# Mutating a minibinder against a bacterial thioredoxin family protein

The target, a bacterial thioredoxin family protein: MALFGKKKTTSCCCGDCCETEKQEVCGARVKVLGGGCAKCLQLEANAKAALEQLGMDTAIEHVTDFAEIAAFGVITTPGLVVDGKVVAYGKVLKVEEIIKILQEEKE

The starting minibinder: SPEAAEVMRILRALFPDYAGMFRAYMRVRRMRRAAGGRMSAKGMRIFANLMMSLRHMIREMEEALGADNPDVRFVKRVIERMIANQ

Co-folded model of the target and the binder:
């Protein structure tokens, strides 16, 4: 059962964050959270490199809306989300670290 | 508010990522006030996390520019007042 119903109000009054936000699950397994700072771009590049080394889809969603970032529970950016779980925030993970995380999250 | 606009100007000039964070906080705060303070559980979590992010932002500004920097002091004062008066 979905915790959040469909988008139900005109004002995006925080009660509809599965508000679809237009965000149907489009298959982006990895998300980078942040406003596009240098650390965010480096984290995205490292995540792409990790995905390439694992032979996985390198599609990454870059979330820049801070209300959405806050919904993930991330207080400091950049943040990295794998399969809906926040795996790091406030730092730039190295490619090797992301590879380990991706392999562990296979389960 | 003229103080919120000045915070935005300072953040856009010095810390562009934080400008987006403050804008999101202002948007959610306005929505909450328009709804008479009512929010879903998810909305309350988002709002709380935005407030924590802003406090972290202030600490980072203090570390980068110094706690006595006039822009840091101004941004801190305005944000803490907004959080206290929500």
């Amino acid at each position: 059962m979905a915790l959040f119903g469909k988008k139900k109000t005109t004002s995006c009054c925080c009660g509809d964050c599965c508000e679809t936000e237009k965000q149907e699950v489009c298959g982006a397994r990895v998300k980078v959270l942040g406003g596009g700072c240098a650390k965010c771009l480096q984290l995205e590049a490292n995540a792409k490199a990790a995905l390439e080394q694992l032979g996985m889809d390198t599609a990454i969603e870059h979330v820049t809306d801070f209300a959405e970032i806050a919904a993930f529970g991330v207080i400091t950016t950049p943040g990295l989300v794998v399969d809906g779980k926040v795996v790091a925030y406030g730092k730039v993970l190295k490619v090797e670290e992301i590879i380990k995380i991706l392999q562990e999250e296979k389960e | 508010s003229p103080e919120a606009a000045e915070v935005m100007r300072i953040l856009r000039a010095l810390f562009p990522d934080y400008a987006g964070m403050f804008r999101a906080y202002m948007r959610v705060r306005r929505m909450r006030r328009a709804a008479g303070g009512r929010m879903s559980a998810k909305g309350m979590r988002i709002f709380a996390n935005l407030m924590m992010s802003l406090r972290h932002m202030i600490r980072e500004m203090e570390e980068a520019l110094g706690a006595d920097n006039p822009d840091v002091r101004f941004v801190k004062r305005v944000i803490e007042r907004m959080i206290a008066n929500q």

All structures and binding outcomes here are computed predictions, and none has been measured.

## Binder helices 2 and 3 and their supporting scaffold

If we make D17M+M21V in the binder, do we lose predicted affinity? Yes, it falls below that of the starting design, our current lead. In helix 2, binder D17 rests against target G35 and C37, and binder M21 against target F66. The candidate has no reliable bound pose. Losing the aspartate or shortening the methionine could be responsible.

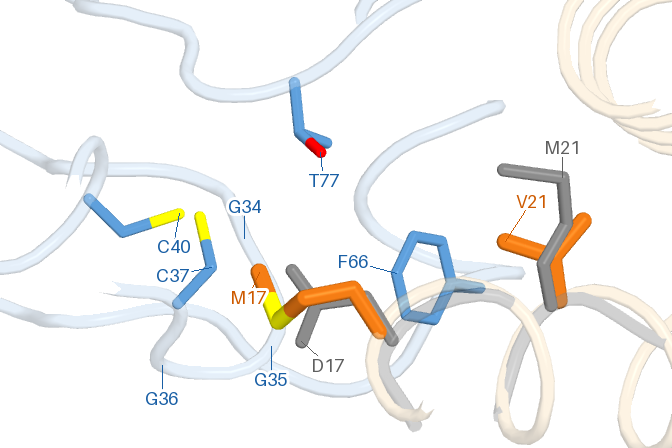
D17M+M21V overlaid on the earlier pose near target G35, C37 and F66, with old side chains gray, new ones orange and target residues blue. In every panel, a dashed line is a polar contact in that particular model; the text counts only contacts that most of the models share.

Does I79V compromise predicted binding relative to the current lead? No, it matches it. Neither side chain at this helix 4 position keeps contact with the target, so trimming a methyl group probably matters little. The mutation is not kept.

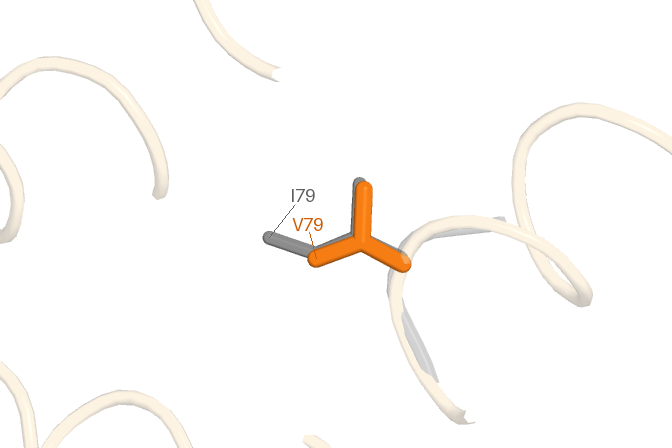
I79V, with no target residue close enough to draw.

Should N49D be considered a downgrade? Yes, it is a predicted downgrade. Binder N49, in helix 3, hydrogen-bonds to the backbone of target A70 and touches target A70 and I75. With aspartate, the binder cannot be placed confidently. Aspartate has a similar shape but is charged and lacks the amide's hydrogen-bond donor, which may explain the loss.

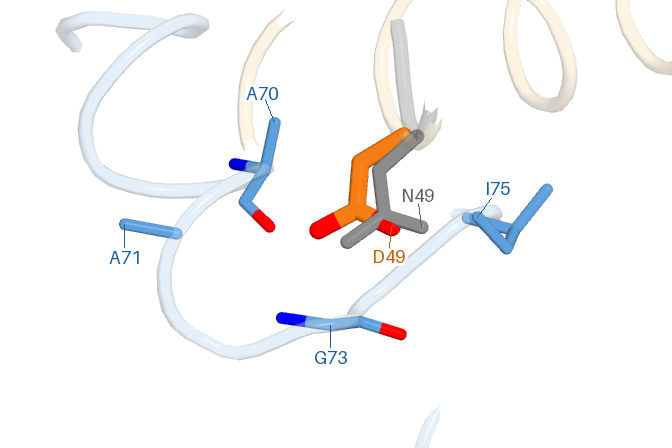
N49D overlaid on the earlier pose beside target A70 and I75.

How does G20A+L50F stack up against the current lead? It falls behind in modelled binding. Binder G20 only grazes target F66, while binder L50 sits against target F66 and A70. The candidate finds no dependable pose. Both mutations add bulk near the same ring, so crowding is plausible, though neither is tested alone.

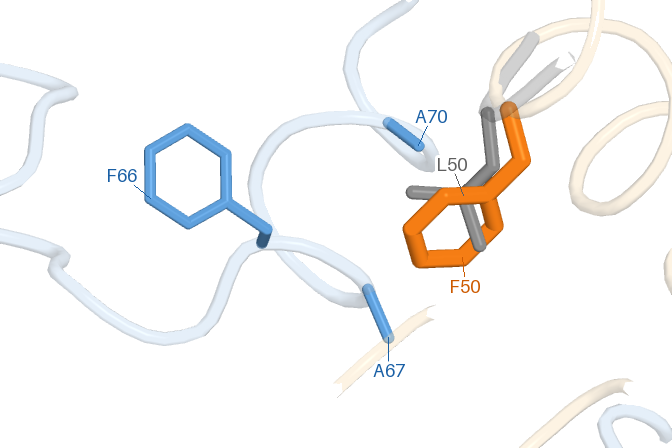
L50F overlaid on the earlier pose beside target F66, A67 and A70.

Is K42T bad news for binding? The prediction is neither good nor bad, and the current lead stays. Binder K42, in helix 3, just brushes target A71. Threonine holds no lasting contact and the pose shifts, yet the level result suggests that the lysine contributes little here.

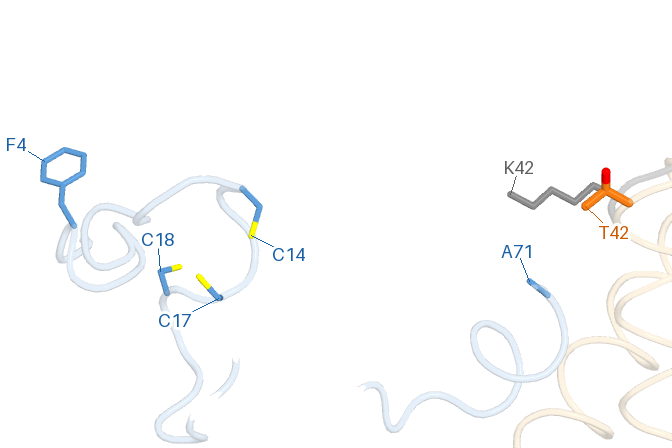
K42T with target F4, C14, C17, C18 and A71.

Is the N49L candidate a stronger binder than the current lead? No, it is predicted to be weaker, and its placement is uncertain. Leucine could offer hydrophobic contact to target A70 and I75, but cannot reproduce asparagine's hydrogen bond to the A70 backbone. Together with N49D, this points to a need for a donor.

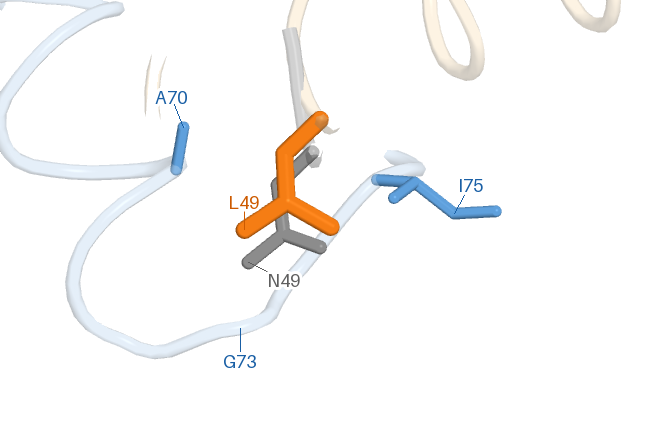
N49L with target A70, G73 and I75.

If we make M21E, do we lose affinity? Yes, computed affinity falls. Binder M21 lies against target F66, whereas the glutamate candidate has no convincing pose. Burying a charge against a nonpolar ring probably costs more than it returns.

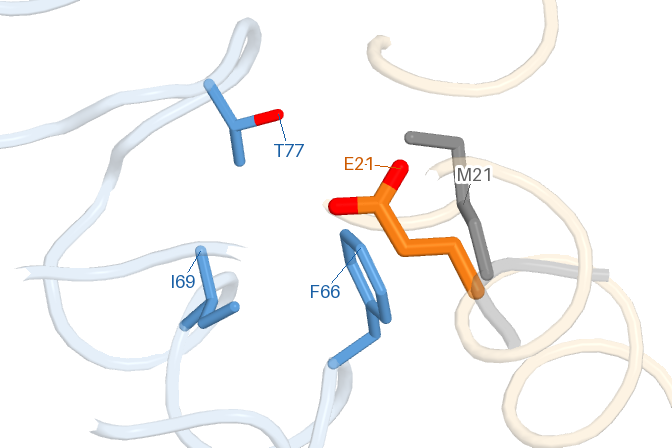
M21E overlaid on the earlier pose near target F66, I69 and T77.

Does D17I+R38W compromise binding relative to the current lead? Yes, it is predicted to, and no trustworthy pose emerges. Binder R38 is a loop residue without regular target contact, while binder D17 meets target G35 and C37. Both candidates with a hydrophobic residue at 17 fare worse, hinting at a polar preference, but each carries another mutation.

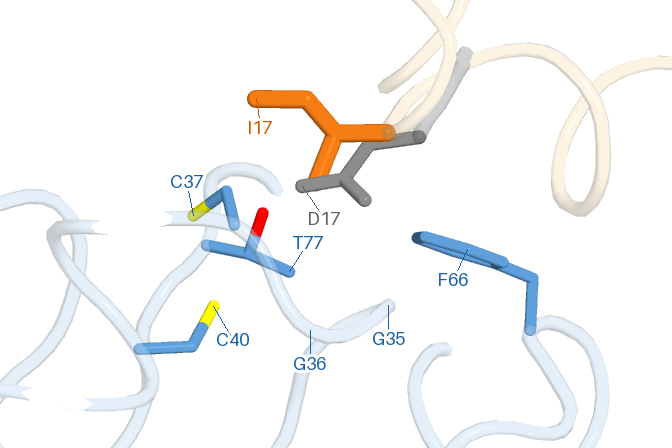
D17I overlaid on the earlier pose near target G35, C37 and T77.

## Facing target residues 66 to 77

Should L14R+M21Y count as a downgrade? No, it is a large predicted upgrade and becomes the current lead. Where binder M21 touches only target F66, tyrosine also reaches target I69, I75, T76 and T77, and hydrogen-bonds to the backbone of target V74 and T76. A ring tipped with a hydroxyl seems well suited to this mix of nonpolar side chains and available backbone.

The pose shifts too: binder Y18 gains contact with target T76, and binder N49 loses target I75. Binder position 14, in helix 1, has no consistent contact before or after, so tyrosine is the likelier cause, although this pair does not isolate it.

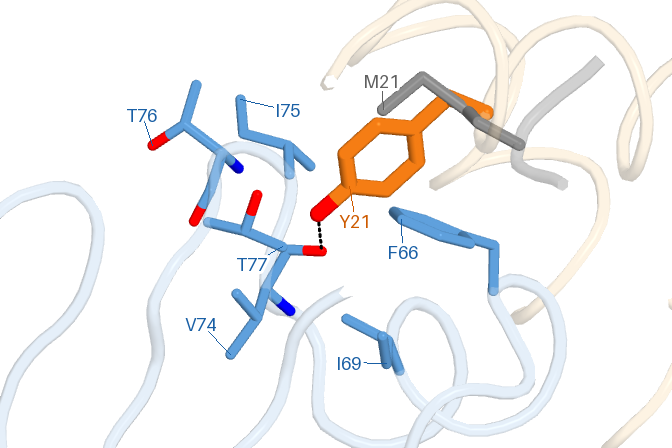
M21Y with target F66, I69 and V74 through T77.

How does K42R stack up against the current lead? It comes out ahead in predicted binding and is carried forward with L14R+M21Y. Binder K42 only skims target E68 and A71, but arginine forms a salt bridge with E68. Its longer reach and broad charged tip probably allow a pairing that neither lysine nor threonine provides.

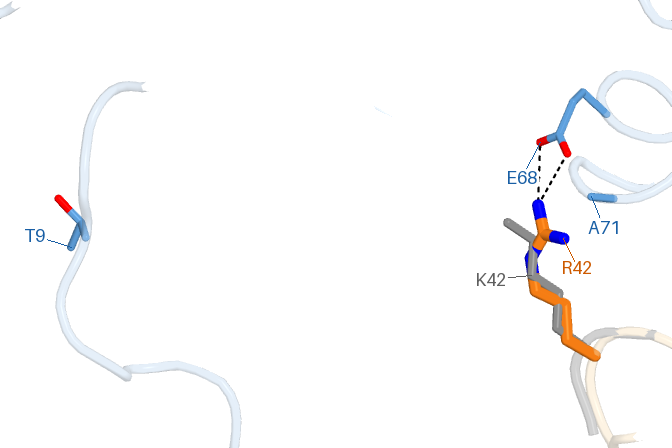
K42R with target T9, E68 and A71.

Is Y21Q bad news for binding? Yes, the prediction is far worse. Glutamine keeps contact with target F66 but loses the tyrosine's other packing and its hydrogen bonds to the target V74 and T76 backbone. Polarity alone appears insufficient without a long, rigid ring to fill the space and position the bonding group.

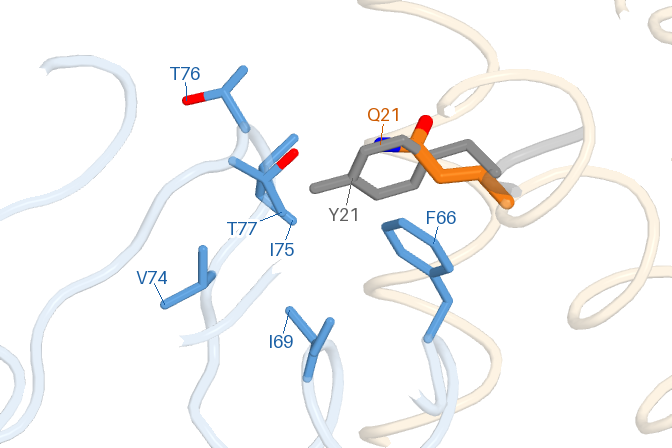
Y21Q with target F66, I69 and V74 through T77.

Is Y21R+A67P a stronger binder than the current lead? No, it is modelled as far weaker. Binder R21 retains only target F66, so length seems no substitute for tyrosine's shape. Binder L50 gains contact with that same ring, but binder R42 loses its salt bridge to target E68. The binder's own position 67, in a loop, makes no stable contact either way, though proline could contribute by constraining the backbone.

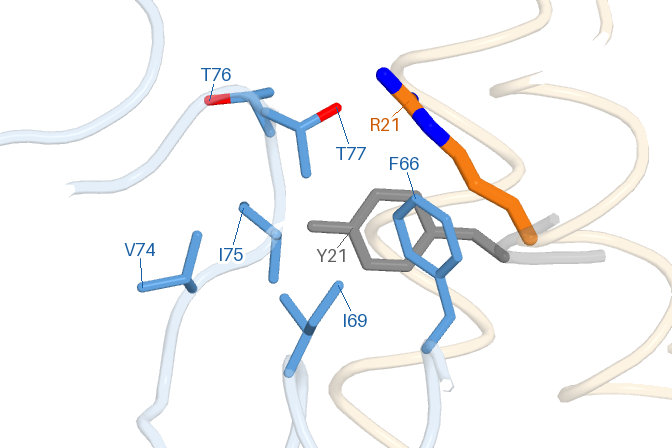
Y21R with target F66, I69 and V74 through T77.

## Along binder helix 3 and its surroundings

If we make S53Y, do we lose affinity? Yes, predicted affinity falls sharply. Binder S53 touches target I75 and hydrogen-bonds to its backbone. Tyrosine spreads over target A70, G73, V74 and I75, bonding to the backbone of G73 and V74 instead.

Other contacts appear, including a hydrogen bond from binder D17 to the target T77 backbone. However, binder Y21 loses target I69 and its bond to target T76. The bulky newcomer may disturb the fit of Y21, a reminder that added contacts need not improve an interface.

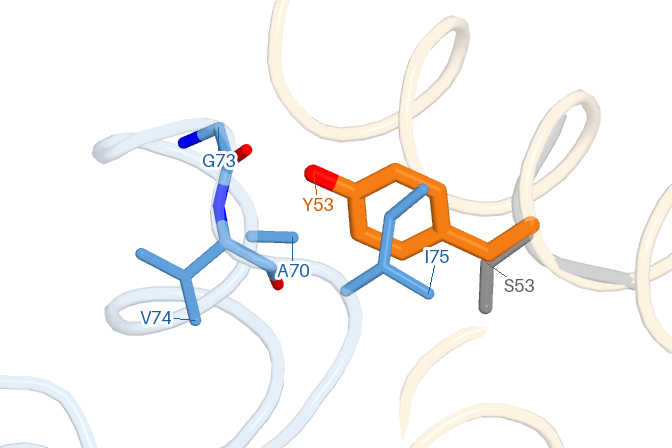
S53Y, with the old binder overlaid on the new pose, beside target A70, G73, V74 and I75.

Does F15Y+A64D compromise binding relative to the current lead? No, it matches it in the predictions and is not adopted. Binder positions 15, in a loop, and 64, in helix 3, have no sustained target contact before or after, which probably explains why the added hydroxyl and charge are tolerated.

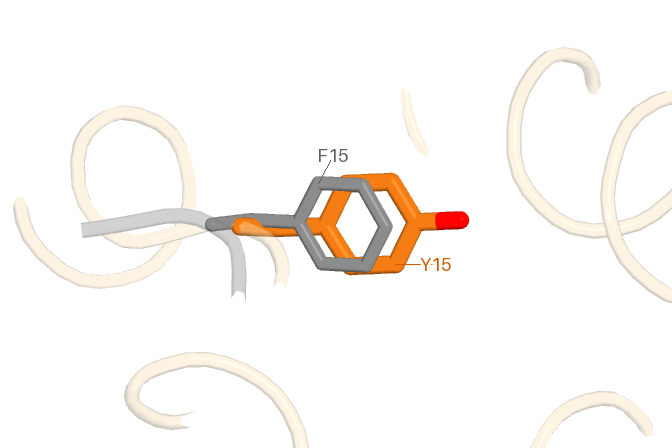
F15Y, with no target residue near enough to show.

Should I46E be considered a downgrade? Yes, a large one in computed binding. Binder I46 covers A67 and A71 on the target's helix, and with glutamate no reliable pose is found. These alanines offer a nonpolar surface with nothing to satisfy a carboxylate, and nearby target E68 may add repulsion.

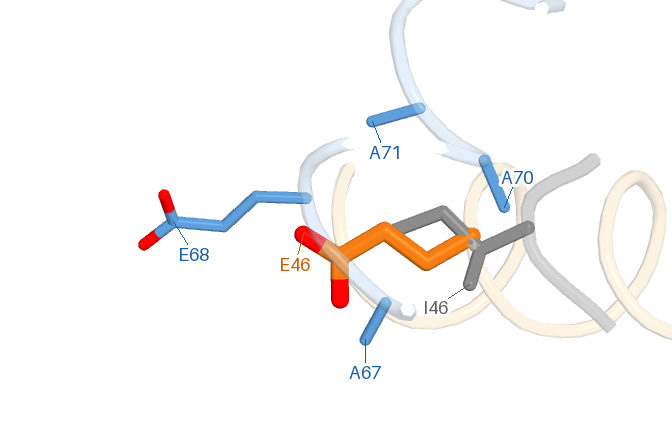
I46E with target A67, E68, A70 and A71.

How does Y21F+S53N stack up against the current lead? It is far behind in predicted binding. Binder F21 keeps target F66 and I69 but, lacking the hydroxyl, loses the backbone bonds and the packing along target V74 to T77. Binder N53 still touches target I75 without serine's hydrogen bond, and binder D17 loses target F66. A weakened grip on the target loop is the likely cause, but the two mutations' shares cannot be separated.

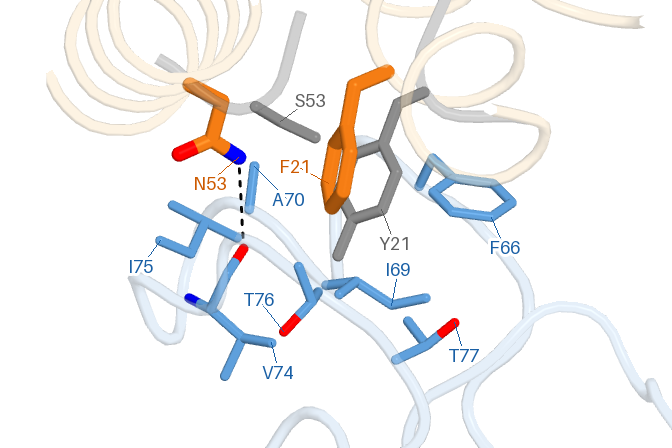
Y21F+S53N with target F66, I69, A70 and V74 through T77.

Is R45V bad news for binding? It is predicted to be neither good nor bad, so the current lead stands. Although it neighbours binder I46 in helix 3, position 45 does not steadily engage the target as arginine or valine, so there is apparently little to lose.

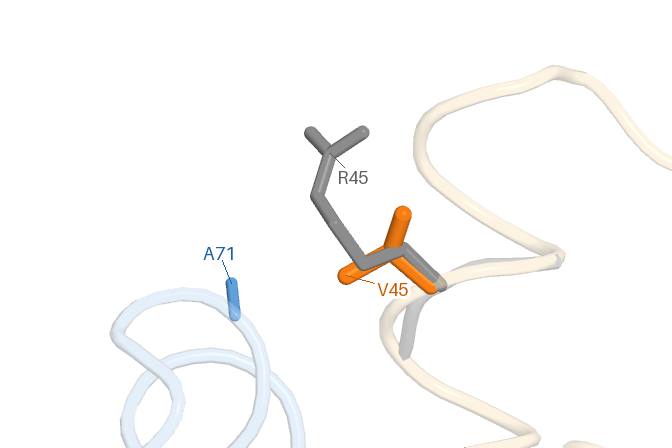
R45V with target A71.

## The interface as a whole

The best design overall carries L14R+M21Y+K42R. It has a confidently modelled interface and is predicted to bind far better than the starting design.

Its sequence: SPEAAEVMRILRARFPDYAGYFRAYMRVRRMRRAAGGRMSARGMRIFANLMMSLRHMIREMEEALGADNPDVRFVKRVIERMIANQ

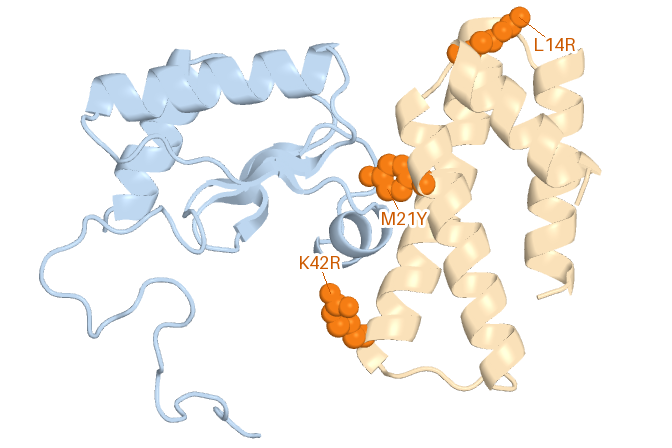
The final complex, with the target pale blue, the binder pale orange and side chains that differ from the start as orange spheres.

Above all, the predictions favor tyrosine at binder position 21, where it lies against target F66 and I69 and hydrogen-bonds to the backbone of target V74 and T76. They also favor arginine at 42 to pair with target E68, a hydrophobic side chain such as isoleucine at 46 over target A67 and A71, asparagine at 49 for the target A70 backbone, and a small serine at 53 for the target I75 backbone.

Binder D17, G20 and L50 seem worth keeping, though they are changed only in pairs. The salt bridge from binder R27 to target D65 is present but untested, as is the packing of binder A24, M52 and H56 against target F66, I75 and T76 respectively.

The predictions argue against acidic residues at binder positions 21, 46 and 49, against bulk at 53, and against giving up the hydrogen bonds to the target's backbone.